# A nanobody against a restriction enzyme domain

A site that mixes exposed hydrocarbon with charged and polar groups asks a binder to cover the first without stranding the others away from water. Here isoleucines, leucines and a phenylalanine lie among acids, amides and a lysine. The target is the type I restriction enzyme R protein N-terminal domain-containing protein of Candidatus Ornithobacterium hominis, and the binder is a nanobody.

Target sequence: MEDDAKNFLSLEKKGNKIYCAARKIWLVRTPEEEVRQHFILWLSQELGYPISLMQAEKKVNQRVAHRFDLFIQAKQKIILCEFKAPKIIIDQSVLNQIIRYQPQVNADYFLLSNGVETLIFFVDKKLRKIKALENLPNYHQL

Starting nanobody: DVQLQASGGGSVQAGGSLRLSCVASQNISSDASVGWYRQVPGSQRERVALILGDIIAYAGSVEGRFTISRDNAKNSIYLQMNNLKPEDSAVYYCRAWNSDDYWGQGTQVTVSS

Folding the sequences together gives this model.
């Protein structure tokens, strides 16, 4: 009972390196990078998002230097993710970072995580409000 | 060391209201984020409501029924809970955080049908 999703159930590590399936390269292992790679696998394996739709370290646009940790564009929806090392508390400054660039990106969902706590938000563009969610929608339910 | 004390829980019939209060032992920076979480035995603690700067966010299951507020002059965080349902029964925890992370010890809410 194996499928393509199960090939990503565990992180691929080699010495001081960790594999990023989204970028198809080996990176230096840091606590933040481990969180990011764990979530890439989780998004693919548990929620069904194709890794080919994920862009790690995505520039906001061609004119702005800021990069999002993970950017997903699927079925006309945009999901932005920011990751931190486990010892970093997820607070308002992390959310402000995403909100600052929302006019340029027009995201539908935010996911913020340090691997210990994960905050998921839906952006209600009609009401101009952000609502907390317990879970991100599955790819097929998007 | 900042201590948060939650109170205001209790038993109420479905459709009723409760107001939870959380008082800090010392001033908490106005820049700190605040929130209410709840936990049913055997489940993970879930986020109910939070204030992050200008953003106020609620879990979908409580939106329209619960209101989070804070009173910085009183070092207090509140959760007004209206139209309570049996599935709202849980231990409710307040939280305040910035570079430091503080949790209250919880207050039980029990909603009977």
């Amino acid at each position: 009972m194996e499928d393509d999703a199960k090939n990503f159930l565990s992180l691929e590590k080699k010495g001081n390196k960790i594999y990023c399936a989204a970028r198809k390269i080996w990176l230096v292992r840091t606590p933040e990078e481990e969180v990011r790679q764990h979530f890439i696998l989780w998004l693919s394996q548990e929620l069904g998002y194709p890794i080919s739709l994920m862009q790690a370290e995505k520039k906001v646009n061609q004119r702005v230097a800021h990069r999002f940790d993970l950017f997903i564009q699927a079925k006309q929806k945009i999901i932005l993710c920011e990751f931190k090392a486990p010892k970093i508390i997820i607070d308002q400054s992390v959310l402000n970072q995403i909100i600052r660039y929302q006019p340029q990106v027009n995201a539908d969902y935010f996911l913020l995580s340090n691997g210990v706590e994960t905050l998921i938000f839906f952006v209600d563009k009609k009401l101009r409000k952000i609502k907390a969610l317990e879970n991100l929608p599955n790819y097929h339910q998007l | 060391d900042v201590q948060l004390q939650a109170s205001g829980g209790g038993s109420v019939q479905a459709g009723g209201s409760l107001r939870l209060s959380c008082v800090a032992s010392q001033n908490i920076s106005s820049d700190a984020s605040v929130g209410w979480y709840r936990q049913v035995p055997g489940s993970q603690r879930e986020r109910v409501a939070l204030i992050l700067g200008d953003i106020i966010a609620y879990a979908g299951s409580v939106e329209g029924r619960f209101t989070i507020s804070r009173d910085n002059a009183k070092n207090s965080i509140y959760l007004q809970m209206n139209n309570l349902k049996p599935e709202d029964s849980a231990v409710y925890y307040c939280r305040a955080w910035n570079s430091d992370d503080y949790w209250g010890q919880g207050t039980q809410v029990t909603v009977s049908s």

Numbering is sequential along each chain, not by an antibody scheme. Nothing here is measured: structures and outcomes alike are computed predictions.

At the start, binder Arg47 and Arg95 form salt bridges with target Glu117, to which binder Tyr37 also hydrogen-bonds. The nanobody's second binding loop, CDR2, spans a target helix and neighbouring strands, while Trp97 in CDR3 lies against target Ile89 and Asp91. All substitutions are in the binder, each trial starting from the best design so far.

## CDR2 and the target helix

Trial 1 combines I55W and D101V. Binder Ile55 rests against target Leu95 and Ile99, and binder Asp101 grazes target Ile89. The prediction places the pair below the starting design, which stays. No reliable pose emerges, so I can only suspect that the indole is too bulky or that the lost carboxylate matters.

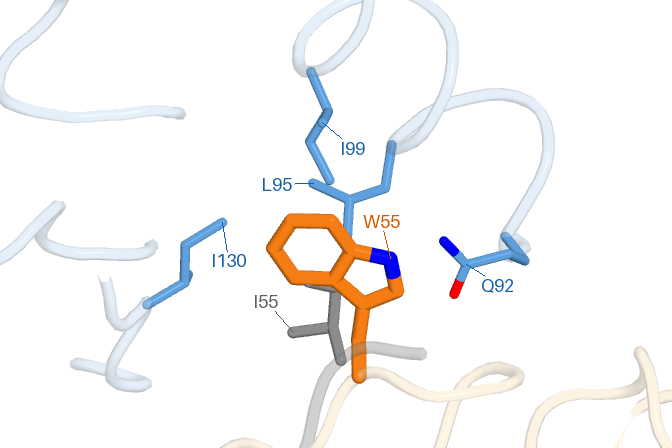
I55W overlaid on the earlier pose near target Gln92, Leu95, Ile99 and Ile130, with the old side chain gray, the new one orange and target residues blue. Here and below, any dashes link polar atoms that lie close in one sampled model; the description keeps to bonds found in a majority of the models.

Trial 2 makes L52M and G53A. Binder Leu52 lies against target Asp91, Gln92 and Leu95, and the backbone of binder Gly53 hydrogen-bonds to that glutamine. Modelling suggests far better binding, and both substitutions are carried forward.

Met52 keeps the leucine's partners and also reaches target Leu119, while Ala53 retains the hydrogen bond and adds packing against the glutamine. Elsewhere, binder Ile55 gains target Phe121 and Ala132, binder Arg47 leaves target Leu119, and binder Glu63 loses its salt bridge to target Lys131. A longer, flexible chain and an extra methyl plausibly improve the fit, though their shares cannot be separated.

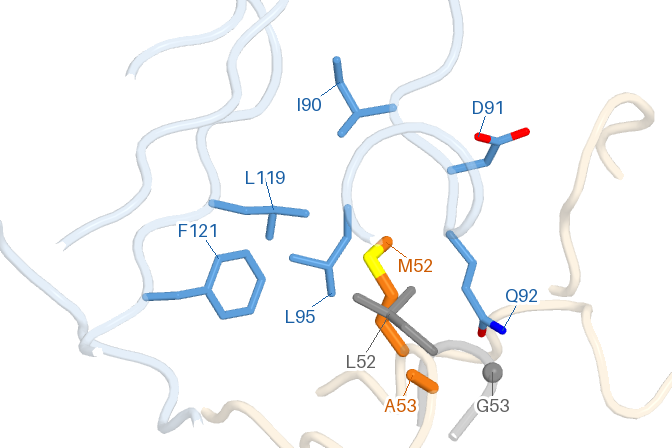
L52M and G53A beside target Asp91, Gln92, Leu95 and Leu119.

Trial 3 introduces M52K and A57D. Binder Met52 has the contacts just described, and binder Ala57 now only brushes target Ala132. This binder is expected to bind far less avidly than the best design so far. Its placement is uncertain, but putting charges against nonpolar surface probably costs hydration with little in return.

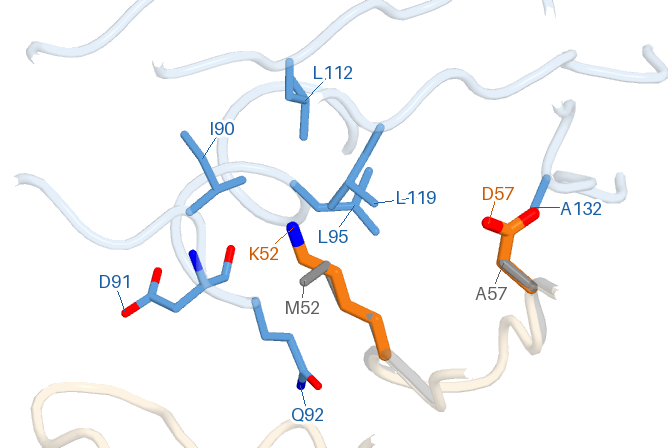
M52K and A57D overlaid on the earlier pose near target Asp91, Gln92, Leu95, Leu119 and Ala132.

## The rim around target Ile89, Asp91 and Gln92

Trial 4 pairs S33L in CDR1 with I56T in CDR2. The old residues lightly touch target Gln92 and Ala132, respectively. The mutant is predicted to bind much less avidly than the best design so far. It has no dependable pose, and such faint original contacts do not explain the loss.

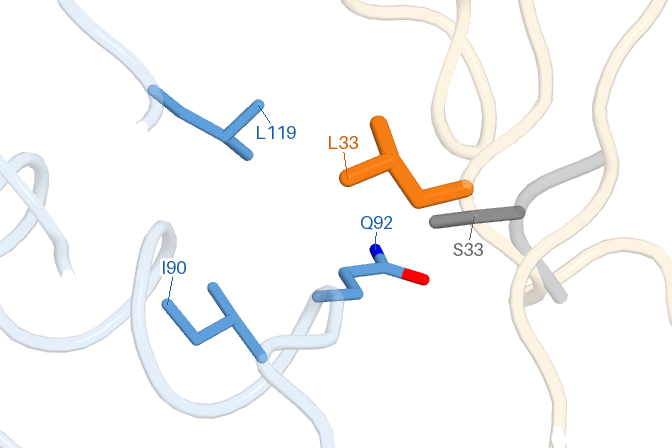
S33L near target Ile90, Gln92 and Leu119.

Trial 5 makes L50K and S99K. Binder Leu50 skims target Leu119, and binder Ser99 skims target Ile89 and Asp91. Swapping in the lysines is predicted to leave a far weaker binder. The complex cannot be modelled with confidence. Lysine might seem suited to an acidic site, but position 50 faces a leucine, where a charge may be poorly accommodated.

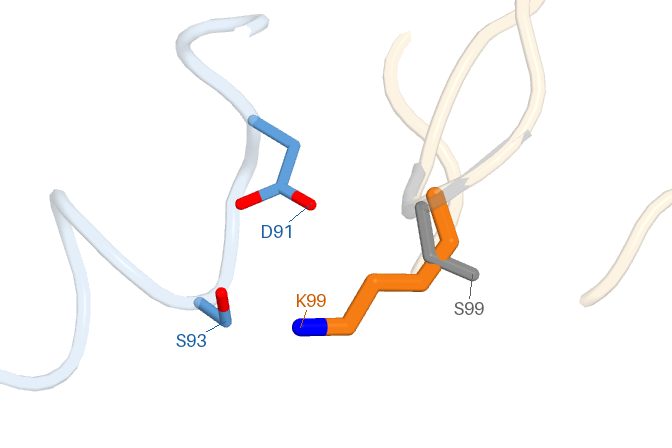
S99K near target Asp91 and Ser93.

Trial 6 changes CDR3 with N98K and D101L. Binder Asn98 grazes target Ile89 and Asp91, while binder Asp101 now sits against that isoleucine. The calculation puts the pair far below the best design so far. No trustworthy pose results. Either substitution could be responsible, although this is another loss involving replacement of Asp101.

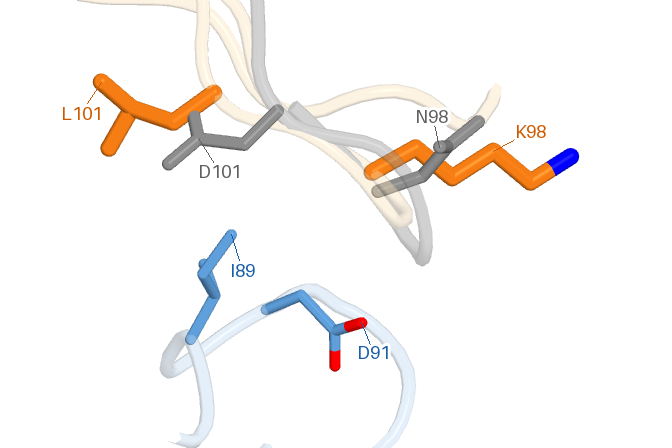
N98K and D101L beside target Ile89 and Asp91.

Trial 7 combines A53T and Y58H. Binder Ala53 engages target Gln92 through packing and a backbone hydrogen bond, whereas binder Tyr58 has no consistent partner in this design. Modelling suggests poorer binding than for the best design so far. Thr53 still lies against the glutamine but loses the hydrogen bond, and His58 finds no stable contact. Threonine's branch may displace the backbone.

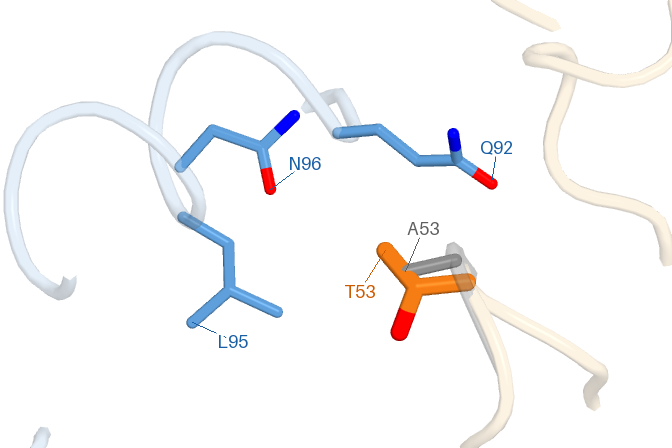
A53T beside target Gln92, Leu95 and Asn96.

Trial 8 introduces D31L and A59N, at residues that just reach target Gln92 and Glu134, respectively. This binder is expected to bind far less avidly than the best design so far. Yet Leu31 gains a backbone hydrogen bond to the glutamine and Asn59 still brushes the glutamate, so the contacts leave the result unexplained.

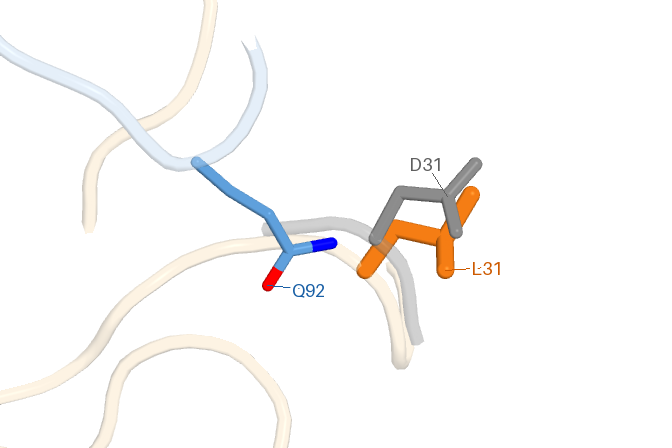
D31L beside target Gln92.

Trial 9 makes S99I and D101L. Binder Ser99 lies at the fringe of target Ile89 and Asp91, with binder Asp101 against the isoleucine. The mutant is predicted to bind much more weakly than the best design so far. Again there is no reliable pose. Extra hydrocarbon near an isoleucine need not help, perhaps because this stretch of CDR3 relies on polar residues for its shape.

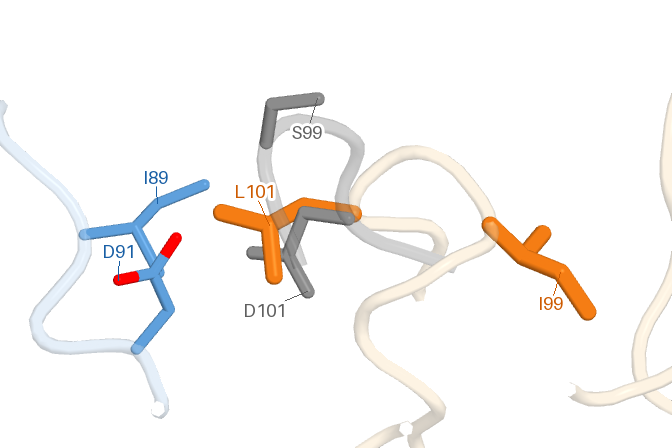
S99I and D101L overlaid on the earlier pose near target Ile89 and Asp91.

Trial 10 pairs the reversion A53G with D100G. Binder Ala53 rests on target Gln92, and binder Asp100 has no lasting target contact. The prediction places the pair below the best design so far. Gly53 keeps the backbone hydrogen bond but loses the packing, and Gly100 grazes target Ile89. This fits a useful role for the alanine methyl, though a more flexible CDR3 could also contribute.

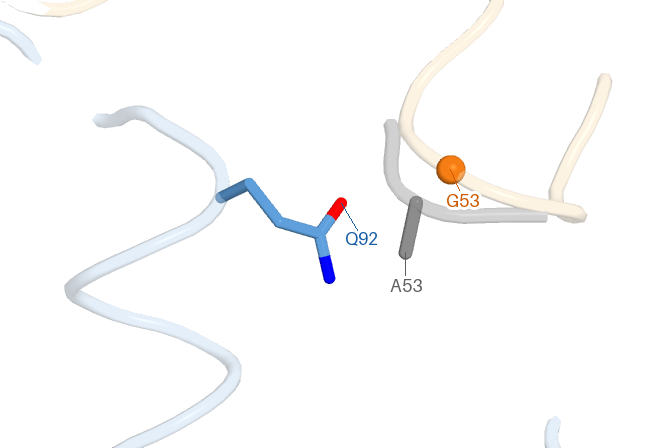
A53G beside target Gln92.

Trial 11 introduces I56P and N98R. Binder Ile56 brushes target Ala132, and binder Asn98 brushes target Ile89 and Asp91. Modelling suggests better binding, and both substitutions join the best design so far.

The new residues keep the same light contacts, but binder Ile55 shifts its packing from target Ala132 to Lys131. Proline may restrain CDR2 in a useful shape, and arginine may be attracted to target Asp91, although no salt bridge appears. Neither can be credited alone.

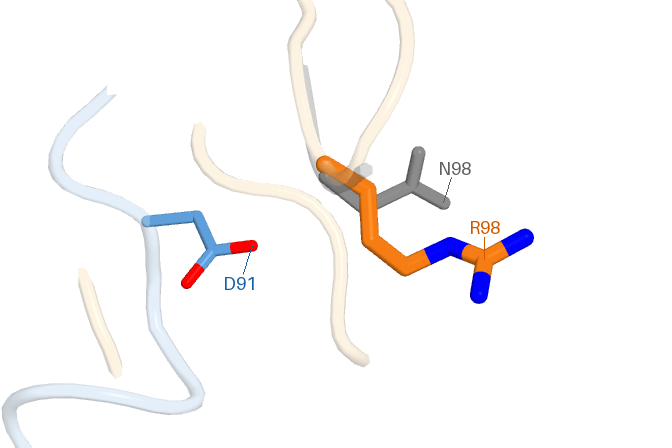
N98R near target Asp91.

Trial 12 makes D31Q and S33T, at CDR1 residues in marginal contact with target Gln92. Swapping them in is predicted to leave binding about the same, and they are not kept. Gln31 hydrogen-bonds to the target glutamine, Thr33 skims target Asp91 and Gln92, and binder Leu50 settles against target Leu119. A hydrogen bond at the rim may merely replace one with water.

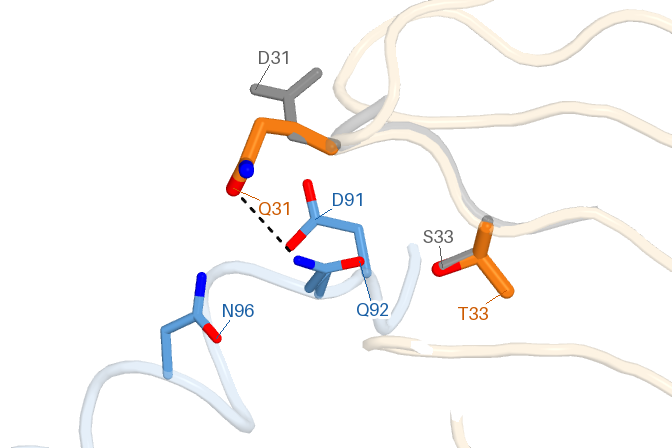
D31Q and S33T near target Asp91, Gln92 and Asn96.

## The hydrophobic patch and its borders

Trial 13 combines S33Y and M52F. Binder Ser33 grazes target Gln92, while binder Met52 spans target Asp91, Gln92, Leu95 and Leu119. This binder is expected to bind far less avidly than the best design so far. It cannot be placed with confidence. Two rigid rings directed toward the same region may overcrowd it.

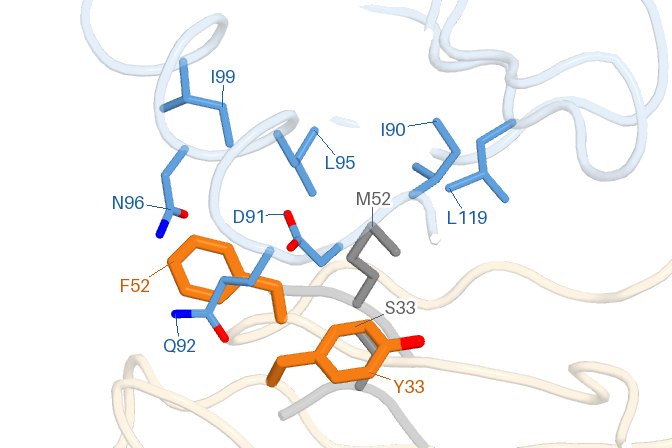
S33Y and M52F near target Asp91, Gln92, Leu95 and Leu119.

Trial 14 makes D31N and I55M. Binder Asp31 lightly touches target Gln92, and binder Ile55 nestles against target Phe121, Ile130 and Lys131. The mutant is predicted to bind much less avidly than the best design so far. Without a dependable pose, my guess is that flexible methionine replaces compact, branched isoleucine poorly, though the lost charge at position 31 may count too.

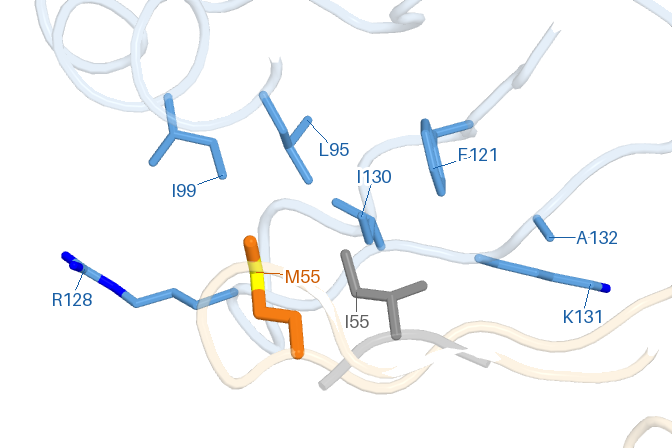
I55M near target Phe121, Ile130, Lys131 and Ala132.

Trial 15 pairs I55L with R95N. Binder Ile55 occupies that same patch, and binder Arg95 forms a salt bridge with target Glu117. The exchange is predicted to leave a far weaker binder. The pose is unresolved, but short, neutral asparagine cannot supply the salt bridge, and the leucine may carry its own cost.

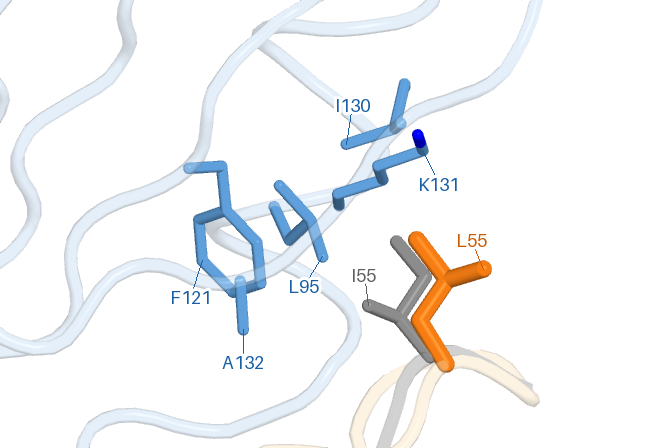
I55L overlaid on the earlier pose near target Phe121, Ile130 and Lys131.

Trial 16 introduces S30F and D101N. Binder Ser30 just reaches target Gln92, and binder Asp101 lies against target Ile89. The calculation puts the pair below the best design so far. Phe30 remains peripheral, while Asn101 only grazes the isoleucine. Since asparagine nearly matches aspartate in shape, the charge may help position CDR3, though the phenylalanine could share the blame.

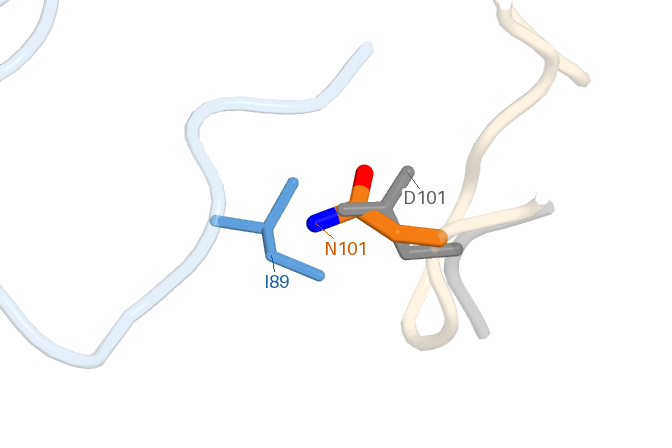
D101N beside target Ile89.

Trial 17 makes A32G and I55L. Binder Ala32 skims target Gln92, and binder Ile55 contacts target Phe121, Ile130 and Lys131. Modelling suggests far poorer binding than for the best design so far. Leu55 retains only target Ile130, and Gly32 still skims the glutamine. Binder Ala53 loses its packing on that glutamine, although binder Asp31 gains a backbone hydrogen bond to it. Moving the side-chain branch may unseat CDR2, and glycine may loosen CDR1.

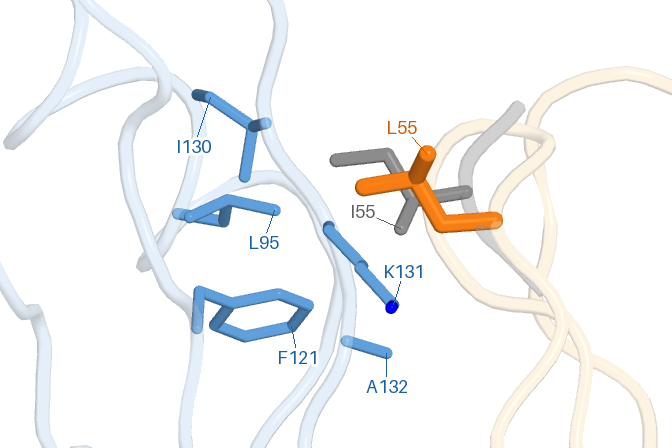
I55L near target Leu95, Phe121, Ile130, Lys131 and Ala132.

## The whole interface

The best design overall comes from trial 11 and carries L52M, G53A, I56P and N98R. It is predicted to bind far better than the start, with a confidently modelled interface.

Final nanobody: DVQLQASGGGSVQAGGSLRLSCVASQNISSDASVGWYRQVPGSQRERVALIMADIPAYAGSVEGRFTISRDNAKNSIYLQMNNLKPEDSAVYYCRAWRSDDYWGQGTQVTVSS

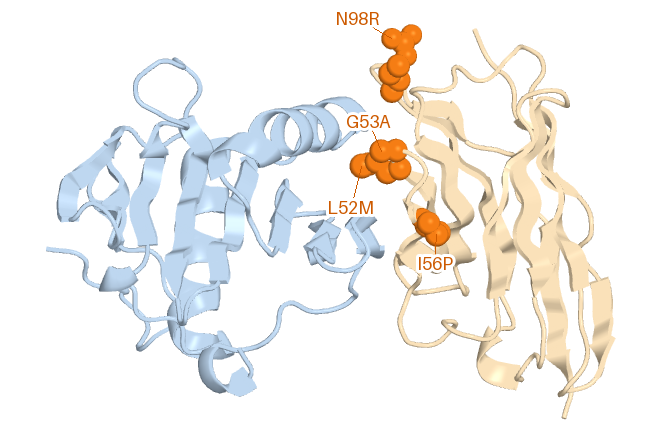
The final complex, with the target pale blue, the binder pale orange and the side chains that differ from the start as orange spheres.

The predictions favor a closely fitted CDR2. That means flexible, nonpolar methionine at binder position 52, reaching target Leu95 and Leu119; small alanine at 53, packing against target Gln92 while preserving the backbone hydrogen bond; and isoleucine at 55, against target Phe121, Ile130 and Lys131. Binder Pro56 and Arg98 are favored as a pair, despite their light contacts.

Around this centre, the favored design meets target Glu117 with binder Tyr37, Arg47 and Arg95, and target Glu134 with the backbone of binder Gly60. Binder Trp97 covers target Ile89 and Asp91 and hydrogen-bonds to the backbone of target Ile90. Of these binder residues only Arg95 is varied, so their importance rests mostly on the modelled structure. Binder Asp101, also against target Ile89, looks worth keeping, since every variant replacing it fares worse.

Because all substitutions come in pairs, the warnings are tentative. The predictions disfavor charges facing the nonpolar surface at binder positions 50, 52 and 57, bulky residues at 33, an aromatic ring at 52, and even conservative replacements of Ile55. They favor preserving the close fit of CDR2 over adding hydrocarbon or hydrogen bonds at the rim.